How does a protein get a grip on a surface where a few greasy side chains lie among charged and polar ones? Covering the greasy ones can pay, but every polar group stripped of its water needs a new partner. That is the problem posed by this site on cytochrome b5 from Corynebacterium, a patch of short helical stretches and loops, and our binder is a nanobody of 125 residues.

The target sequence: MPPNPNVGDATKLERTFTQEELSIIEDRTFTMEEVAEHNGADGKDAYVVVNDVVYDVSNIPSWVRGMHHGVKAGTDATDQFVNSTHDSKTLEKLTVVGGVEP

The starting nanobody: EVQLVESGGGLVQPGGSLRLSCAASGFTSNSYTTAWFRQAPGKEREGVSGIRSSSGSTYYADSVKGRFTISSDNAKNTVYLQMNSLRPEDTAVYYCARVRVFALKTLDDSQYLYWGKGTLVTVSS

This is the structural model for those sequences.
Amino acid sequence: MPPNPNVGDATKLERTFTQEELSIIEDRTFTMEEVAEHNGADGKDAYVVVNDVVYDVSNIPSWVRGMHHGVKAGTDATDQFVNSTHDSKTLEKLTVVGGVEP
Amino acid sequence: EVQLVESGGGLVQPGGSLRLSCAASGFTSNSYTTAWFRQAPGKEREGVSGIRSSSGSTYYADSVKGRFTISSDNAKNTVYLQMNSLRPEDTAVYYCARVRVFALKTLDDSQYLYWGKGTLVTVSS
């Protein structure tokens, strides 16, 4: 048995959004090239993508540190999140800044 | 100017079939979930079925599994709900709803941003 049931559980991607968050996602679409510009370098914001939602993680380094395999700002972290010990409540605490076209 | 337009509702006898359509226009994203909800008089609105555009993944309420089939025709921007073996308790106004995000529970009406006006289905002998 795995030591933490959250590890490898893709159902934890199924979080609940507020209507405000849904509107933000609808109003702003990023390309992955645009997301990559928010890489935390040189005073830039730090964004990550989980399940096509863009999150601002600039002030939450412990969340990123809790995901294995070196999650970097400016990347899609969906697989890293699924393989982490985090659950959907972790995503619900993050600031939503938009969506990504797959 | 986004729009969802339901059609295909009507009066049908128990055991009969109907096919509902949800035609979408004005949407610019390719990443969406479309779902059907229904509301009978005096009851709360409930989720029926949903489909994710990118993967084709489908979801059904327990009460309709095996009787209803959701499908999409992305070239026509239309989602269908094939309703077979209809029962009087399926009588309701059926709404289609859409949201761009795939990271949510598909049968929770609070997770949808766009709604059609609905189409009435009456199942009666």
């Amino acid at each position: 048995m795995p030591p933490n049931p959250n590890v490898g559980d893709a159902t934890k991607l199924e979080r609940t959004f507020t209507q405000e968050e849904l509107s933000i996602i609808e109003d702003r679409t990023f390309t992955m090239e645009e997301v990559a510009e928010h890489n935390g370098a040189d005073g830039k914001d730090a964004y990550v993508v989980v399940n096509d939602v863009v999150y601002d993680v600039s002030n939450i380094p412990s969340w990123v540190r809790g995901m294995h395999h070196g999650v970097k700002a400016g990347t899609d972290a969906t697989d890293q999140f699924v393989n982490s010990t985090h659950d959907s409540k972790t995503l619900e605490k993050l600031t939503v800044v938009g969506g990504v076209e797959p | 100017e986004v729009q969802l337009v339901e059609s295909g509702g009507g009066l049908v006898q128990p055991g009969g079939s109907l096919r509902l359509s949800c035609a979408a226009s004005g949407f610019t994203s390719n990443s969406y979930t479309t779902a059907w909800f229904r509301q009978a008089p005096g009851k709360e609105r409930e989720g029926v079925s949903g489909i994710r555009s990118s993967s084709g993944s489908t979801y059904y309420a327990d009460s309709v599994k095996g009787r209803f089939t959701i499908s999409s025709d992305n070239a026509k921007n239309t989602v269908y709900l094939q309703m077979n073996s209809l029962r009087p308790e399926d009588t309701a106004v059926y709404y289609c709803a859409r949201v761009r995000v795939f990271a949510l529970k598909t049968l929770d009406d609070s997770q949808y941003l766009y709604w059609g006006k609905g189409t009435l289905v009456t199942v009666s002998s």

Everything I say about binding is estimated from computed structures, and none of it has been checked by experiment. Residues are numbered sequentially along each chain, not by an antibody scheme. Mutations are always in the binder, and each mutant is compared with the parent, the best design up to that point.

At the outset, the binder's CDR3 loop lies across the target from Thr16 to Glu26, while CDR1 reaches the target's C-terminal end.

We begin in CDR3 with Leu113 to Glu, and the predicted outcome is a large loss of binding. The leucine rests against the target's Leu22 and Glu26; with glutamate, no reliable bound arrangement emerges. Presumably a carboxylate makes a poor neighbor for both a hydrocarbon and another acid.

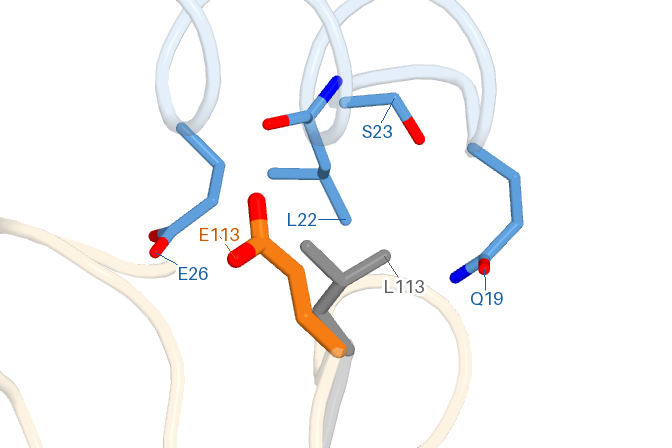
Leu113 to Glu, laid onto the parent's pose near target Leu22 and Glu26, with the old side chain gray, the new one orange and target residues blue. The close-ups each come from a single predicted structure, whose polar contacts are dashed; only those that persist from model to model count as bonds in the text.

Carrying Ala103 to Gly, the binder is essentially unchanged in predicted binding. The alanine only grazes the target, whereas glycine forms a backbone-to-backbone hydrogen bond with target Arg15. Elsewhere, binder Val99 lets go of target Leu22, so gains and losses may cancel.

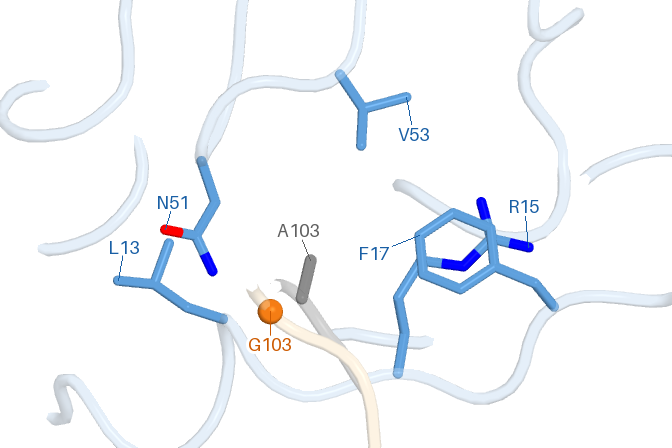
Ala103 to Gly, with target Arg15, Phe17 and Asn51.

Modeled binding by the Ala103 to Tyr mutant resembles that of the parent. The ring settles against target Asn51, while binder Asn30 loses its backbone hydrogen bond to target Glu101. Position 103 seems to accept both small and large side chains.

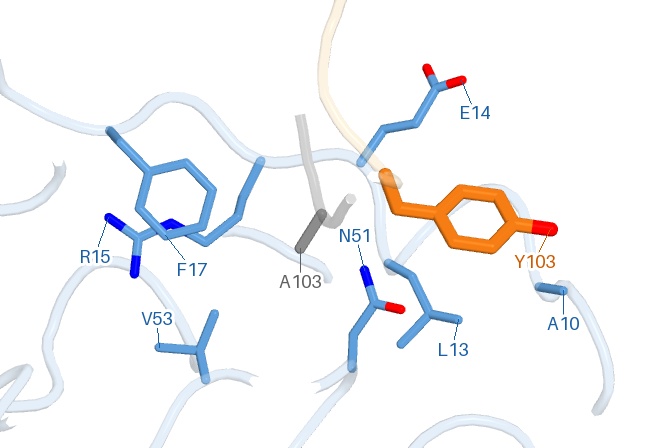
Ala103 to Tyr, with target Leu13, Arg15 and Asn51.

Relative to the parent, the combination of Ser29 to Phe, Phe102 to Leu and Lys105 to Arg is predicted to bind worse. The arginine finds target residues Glu14 to Thr16, but CDR1 gives up the serine's hydrogen bond to target Glu101, and Leu102 is as loosely engaged as the phenylalanine was. Binder Val99 and Val101 also lose hydrophobic contacts. We cannot single out a culprit.

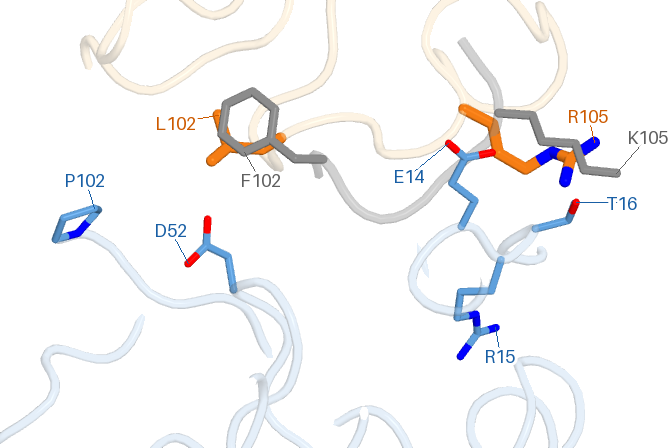
Phe102 to Leu and Lys105 to Arg, with target Glu14, Arg15, Thr16 and Asp52.

With Ser31 to Ile, Leu104 to Thr and Gln111 to Arg together, computed binding goes down sharply, and the complex cannot be placed with confidence. In the parent, Ser31 touches target Pro102 and Leu104 hardly engages. Gln111 lies against target Thr16 and Phe17 and hydrogen bonds to the latter's backbone, which makes its replacement a suspect, though only that.

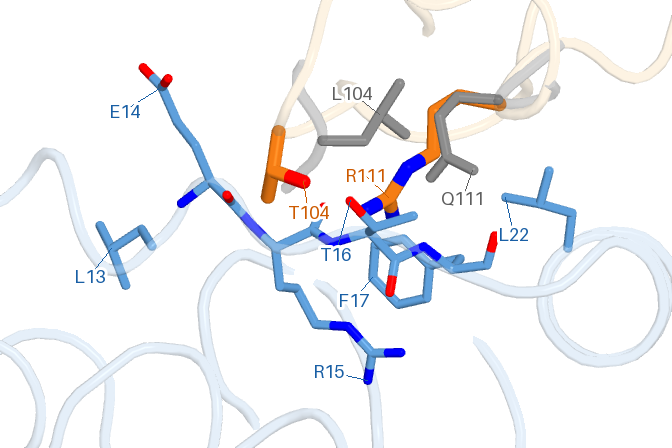
Leu104 to Thr and Gln111 to Arg, laid onto the parent's pose near target Arg15, Thr16 and Phe17.

If Lys105 to Arg is tested alone, it should come out level with the parent. The lysine has no lasting partner; the arginine touches target Thr11 and makes a backbone hydrogen bond with target Glu14. More contact does not necessarily help, and this mutation alone does not account for the earlier triple mutant's decline.

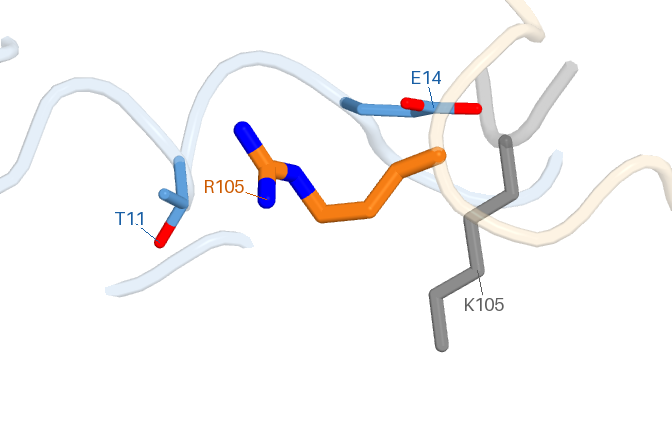
Lys105 to Arg, with the parent laid onto the new pose beside target Thr11 and Glu14.

For Asn30 to Thr, Arg100 to Gln and Leu113 to Asp, the predicted outcome is a severe loss of binding, with no dependable pose. All the replaced residues had partners on the target: Asn30 at Glu101, Arg100 at Ile25 and Thr29, and Leu113 at Leu22 and Glu26. An acid at 113 echoes the glutamate mutant, although its effect is not isolated here.

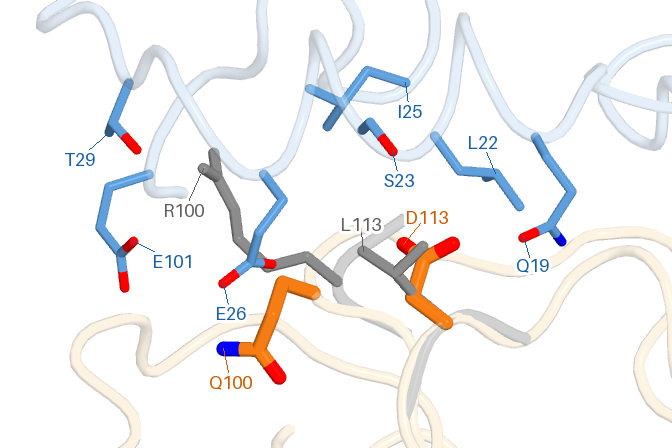
Arg100 to Gln and Leu113 to Asp, laid onto the parent's pose near target Leu22, Ile25, Glu26 and Thr29.

Carrying Leu104 to Tyr, Leu113 to Asn and Tyr114 to Lys, the binder is badly impaired in predicted binding. The model finds no convincing complex. Besides enlarging a marginal residue at 104, this mutant puts a polar amide in place of the leucine and removes the tyrosine that hydrogen bonds to target Glu26. Any of these could contribute.

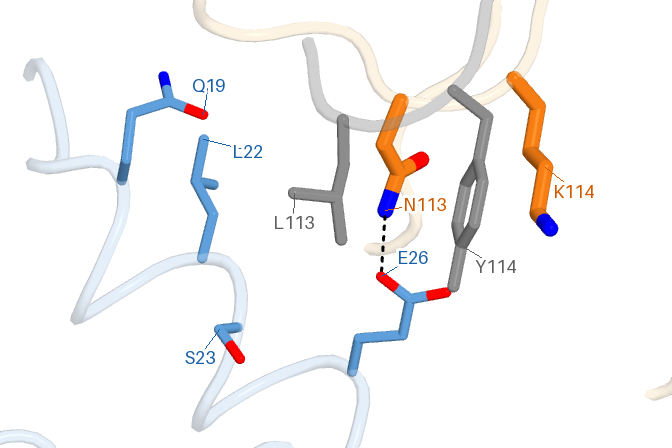
Leu113 to Asn and Tyr114 to Lys, with target Gln19, Leu22 and Glu26.

Computed binding by the mutant with Ala103 to Gly, Tyr112 to Arg and Tyr114 to Arg trails the parent's by a wide margin, and its placement is uncertain. Glycine was tolerated alone, so suspicion falls on the arginines. They replace Tyr112, whose backbone bonds to target Gln19, and Tyr114, which leans on target Glu26. Adding positive charge near an acid is evidently no guarantee.

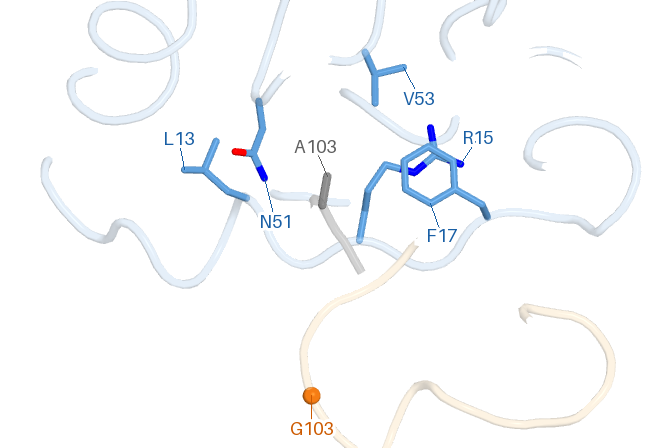
Ala103 to Gly, laid onto the parent's pose near target Arg15, Phe17 and Asn51.

Relative to the parent, Gln111 to Glu is expected to bind far worse. The shape scarcely changes, yet no trustworthy pose remains. Glutamine's amide can donate a hydrogen bond and a carboxylate cannot, so the likely costs are the bond to the backbone of target Phe17 and a charge pressed against that residue.

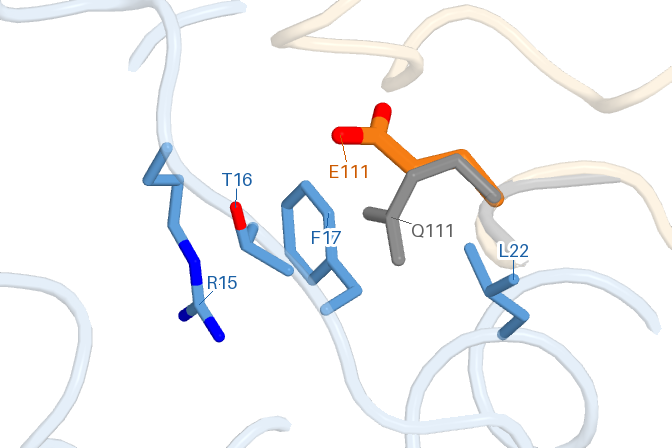
Gln111 to Glu, laid onto the parent's pose near target Thr16 and Phe17.

What happens with Ser110 to Tyr is that predicted binding goes down. The backbone hydrogen bond to target Gln19 survives, but the ring adds no contact, and binder Ser31 and Val99 slip off target Pro102 and Leu22. The extra bulk may shift how the nanobody sits.

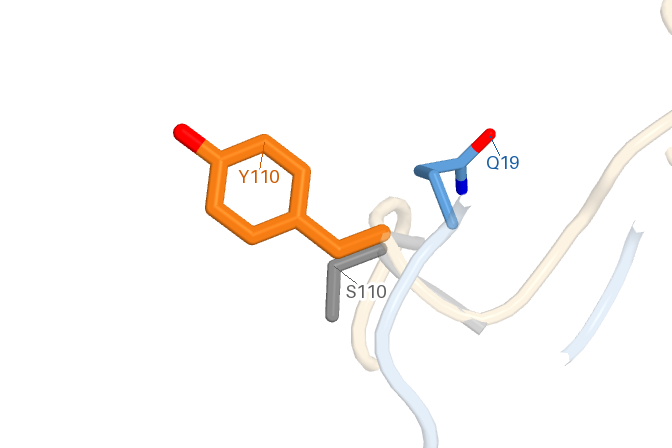
Ser110 to Tyr, with target Gln19.

If Leu113 to His is tested, it should come out far behind the parent. Leucine's fit against target Leu22 and Glu26 gives way to an unresolved complex. Histidine need not carry a charge, so the trouble at this position probably extends to polarity or shape.

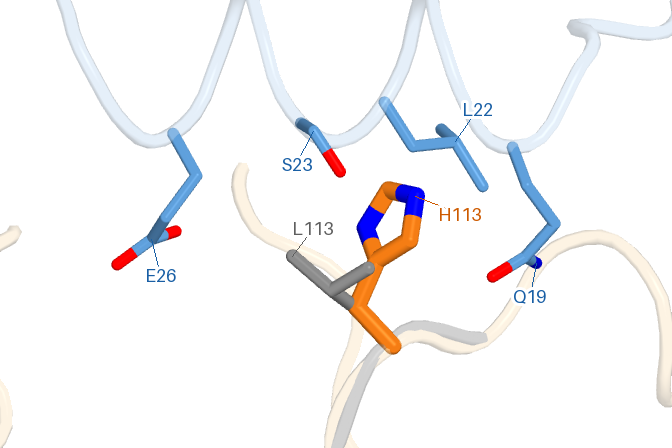
Leu113 to His, laid onto the parent's pose near target Leu22 and Glu26.

The predicted outcome of Phe102 to Tyr is a gain in binding. The phenylalanine merely brushes target Asn51 and Asp52, while the tyrosine packs against the target's Pro102, and Arg52 in the binder's CDR2 forms a salt bridge with target Glu14. The hydroxyl may suit these polar surroundings, although it makes no evident hydrogen bond. This mutant becomes the parent.

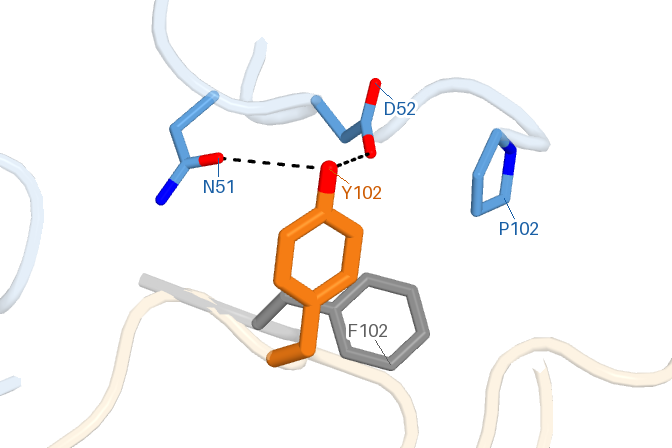
Phe102 to Tyr, with target Asn51, Asp52 and Pro102.

Carrying Tyr102 to Val, Ala103 to Gln and Leu113 to Thr, the binder is impaired in modeled binding. Valine no longer reaches target Pro102. Glutamine touches target Leu13 and Asn51, but lacks the backbone bond to Arg15 and the contact with Phe17 that alanine makes in this parent. Threonine only skims target Leu22 and Glu26. The loss may well be shared among them.

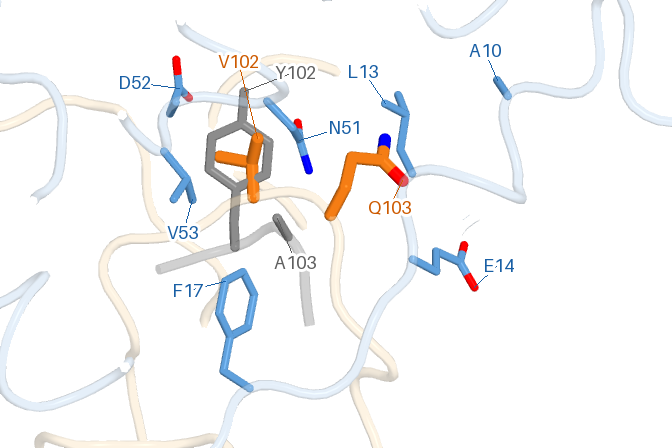
Ala103 to Gln and Tyr102 to Val, with target Leu13, Phe17, Asn51 and Asp52.

Predicted binding by the Val99 to Gln mutant falls far short of the parent's. Valine sits against target Leu22, and glutamine yields no credible pose. Other mutants lose that contact at much less cost, so the harm more likely comes from fitting a longer, polar side chain here.

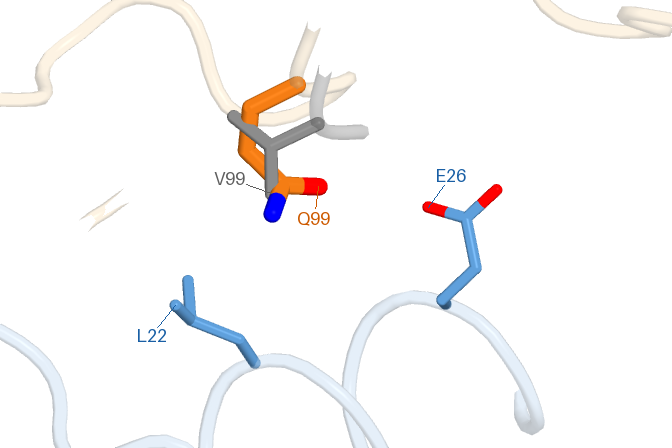
Val99 to Gln, with target Leu22 and Glu26.

Relative to the parent, Arg52 to Lys, Arg100 to Gln and Leu104 to Ile together are predicted to bind better. Lysine keeps the salt bridge to target Glu14 and packs against it, joined by binder Tyr59 with a hydrogen bond. Position 100 trades its bonds to target Ile25 and Glu101 for packing and a backbone hydrogen bond at Glu26. Isoleucine stays on target Phe17, as leucine did. The credit belongs to the set, which carries forward, and we learn that Gln100 need not be harmful.

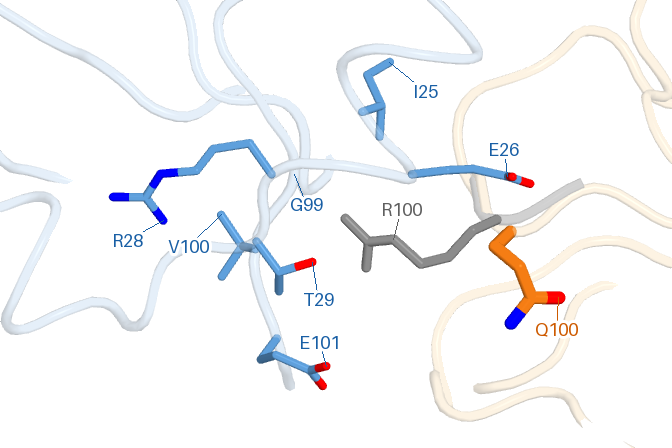
Arg100 to Gln, with target Ile25, Glu26, Thr29 and Glu101.

With Val101 to Trp, computed binding goes down steeply. Valine nestles against target Leu22 and Ile25; tryptophan keeps Ile25, leaves Leu22 and reaches Phe17, Asp52 and Val53. Meanwhile binder Lys105 loses its backbone bond to target Arg15, and Tyr59 its packing on Glu14. The large ring seems to gain its contacts by displacing the rest of the interface.

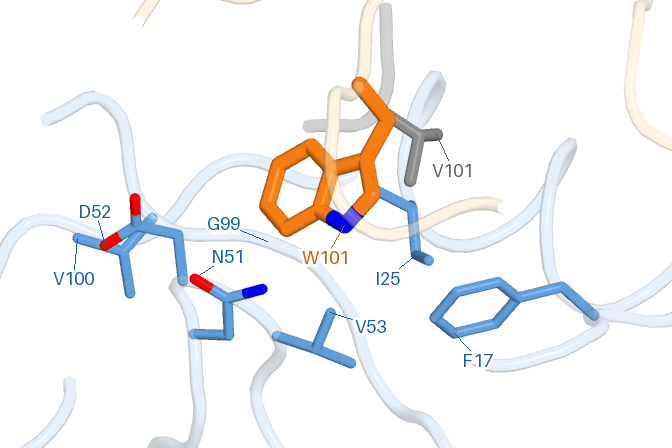
Val101 to Trp, with target Phe17, Ile25, Asp52 and Val53.

If Asn30 to Phe, Gln100 to Asn and Leu113 to Ile are tested together, they should come out even with the parent. Phenylalanine firms up a faint contact with target Pro102, and asparagine still hydrogen bonds to target Glu26. Isoleucine sits more loosely than leucine, but its nonpolar character may be why it is tolerated in this company.

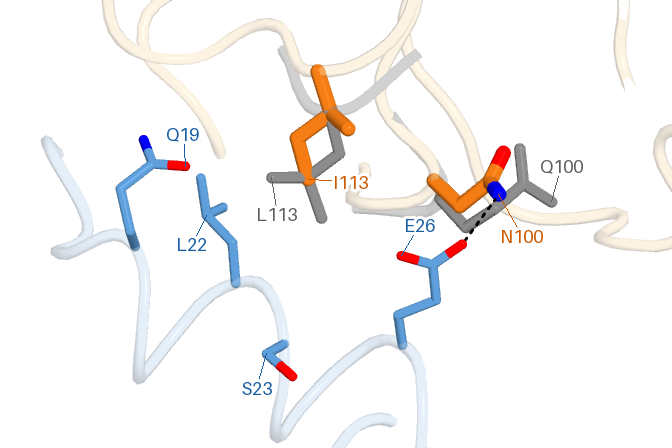
Leu113 to Ile and Gln100 to Asn, with target Gln19, Leu22 and Glu26.

For Ser54 to Val, Asp108 to Val and Tyr114 to Lys, the predicted outcome is a gain in binding, and all three are kept. None of the new side chains holds a steady contact, and the tyrosine's bond to target Glu26 is gone. Binder Val99 regains target Leu22 and Lys105 picks up Thr16, but the contacts do not really explain the gain. A more positive binder may suit this acidic target. Lys114 is at least acceptable here, with Leu113 in place.

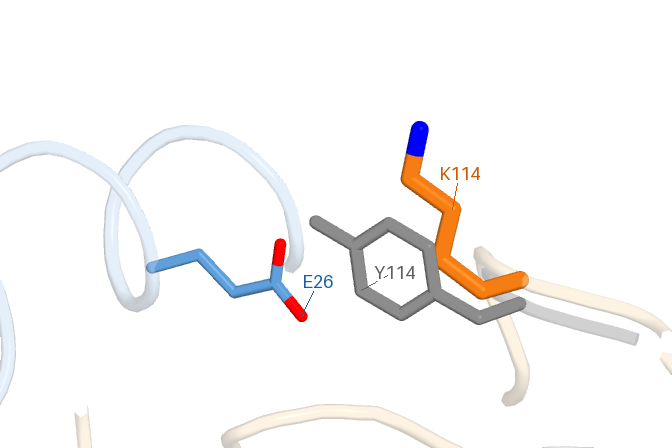
Tyr114 to Lys, with target Glu26.

That mutant is the best design overall, with a confidently modeled interface and far better predicted binding than the start. It carries Lys52, Val54, Gln100, Tyr102, Ile104, Val108 and Lys114.

Its sequence: EVQLVESGGGLVQPGGSLRLSCAASGFTSNSYTTAWFRQAPGKEREGVSGIKSVSGSTYYADSVKGRFTISSDNAKNTVYLQMNSLRPEDTAVYYCARVQVYAIKTLVDSQYLKWGKGTLVTVSS

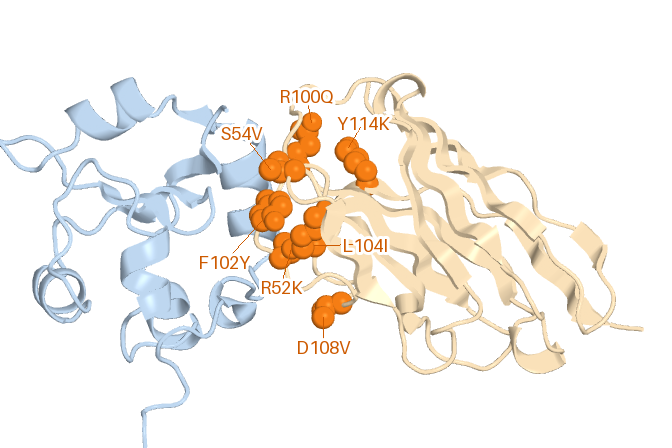
The final complex, with the target pale blue, the binder pale orange and the side chains that differ from the start as orange spheres.

So what does this target want? The predictions favor modest nonpolar side chains over its Leu22, Ile25 and Phe17, supplied by the binder's Val99, Val101, Leu113 and Ile104. Around these they favor well-matched polar partners: the neutral amide of Gln111 at target Phe17, an amide at 100 beside target Glu26, and Lys52 with Tyr59 at target Glu14. Tyrosine is preferred at binder position 102, while the backbones of 103 and 105 pair with target Arg15 and that of a small residue at 110 with Gln19.

They argue against polar or charged replacements for Val99 and Leu113, an acid at 111, and bulky rings at 101 or 110. In these models, extra contacts are worth little if they unsettle the way CDR3 already lies on the target.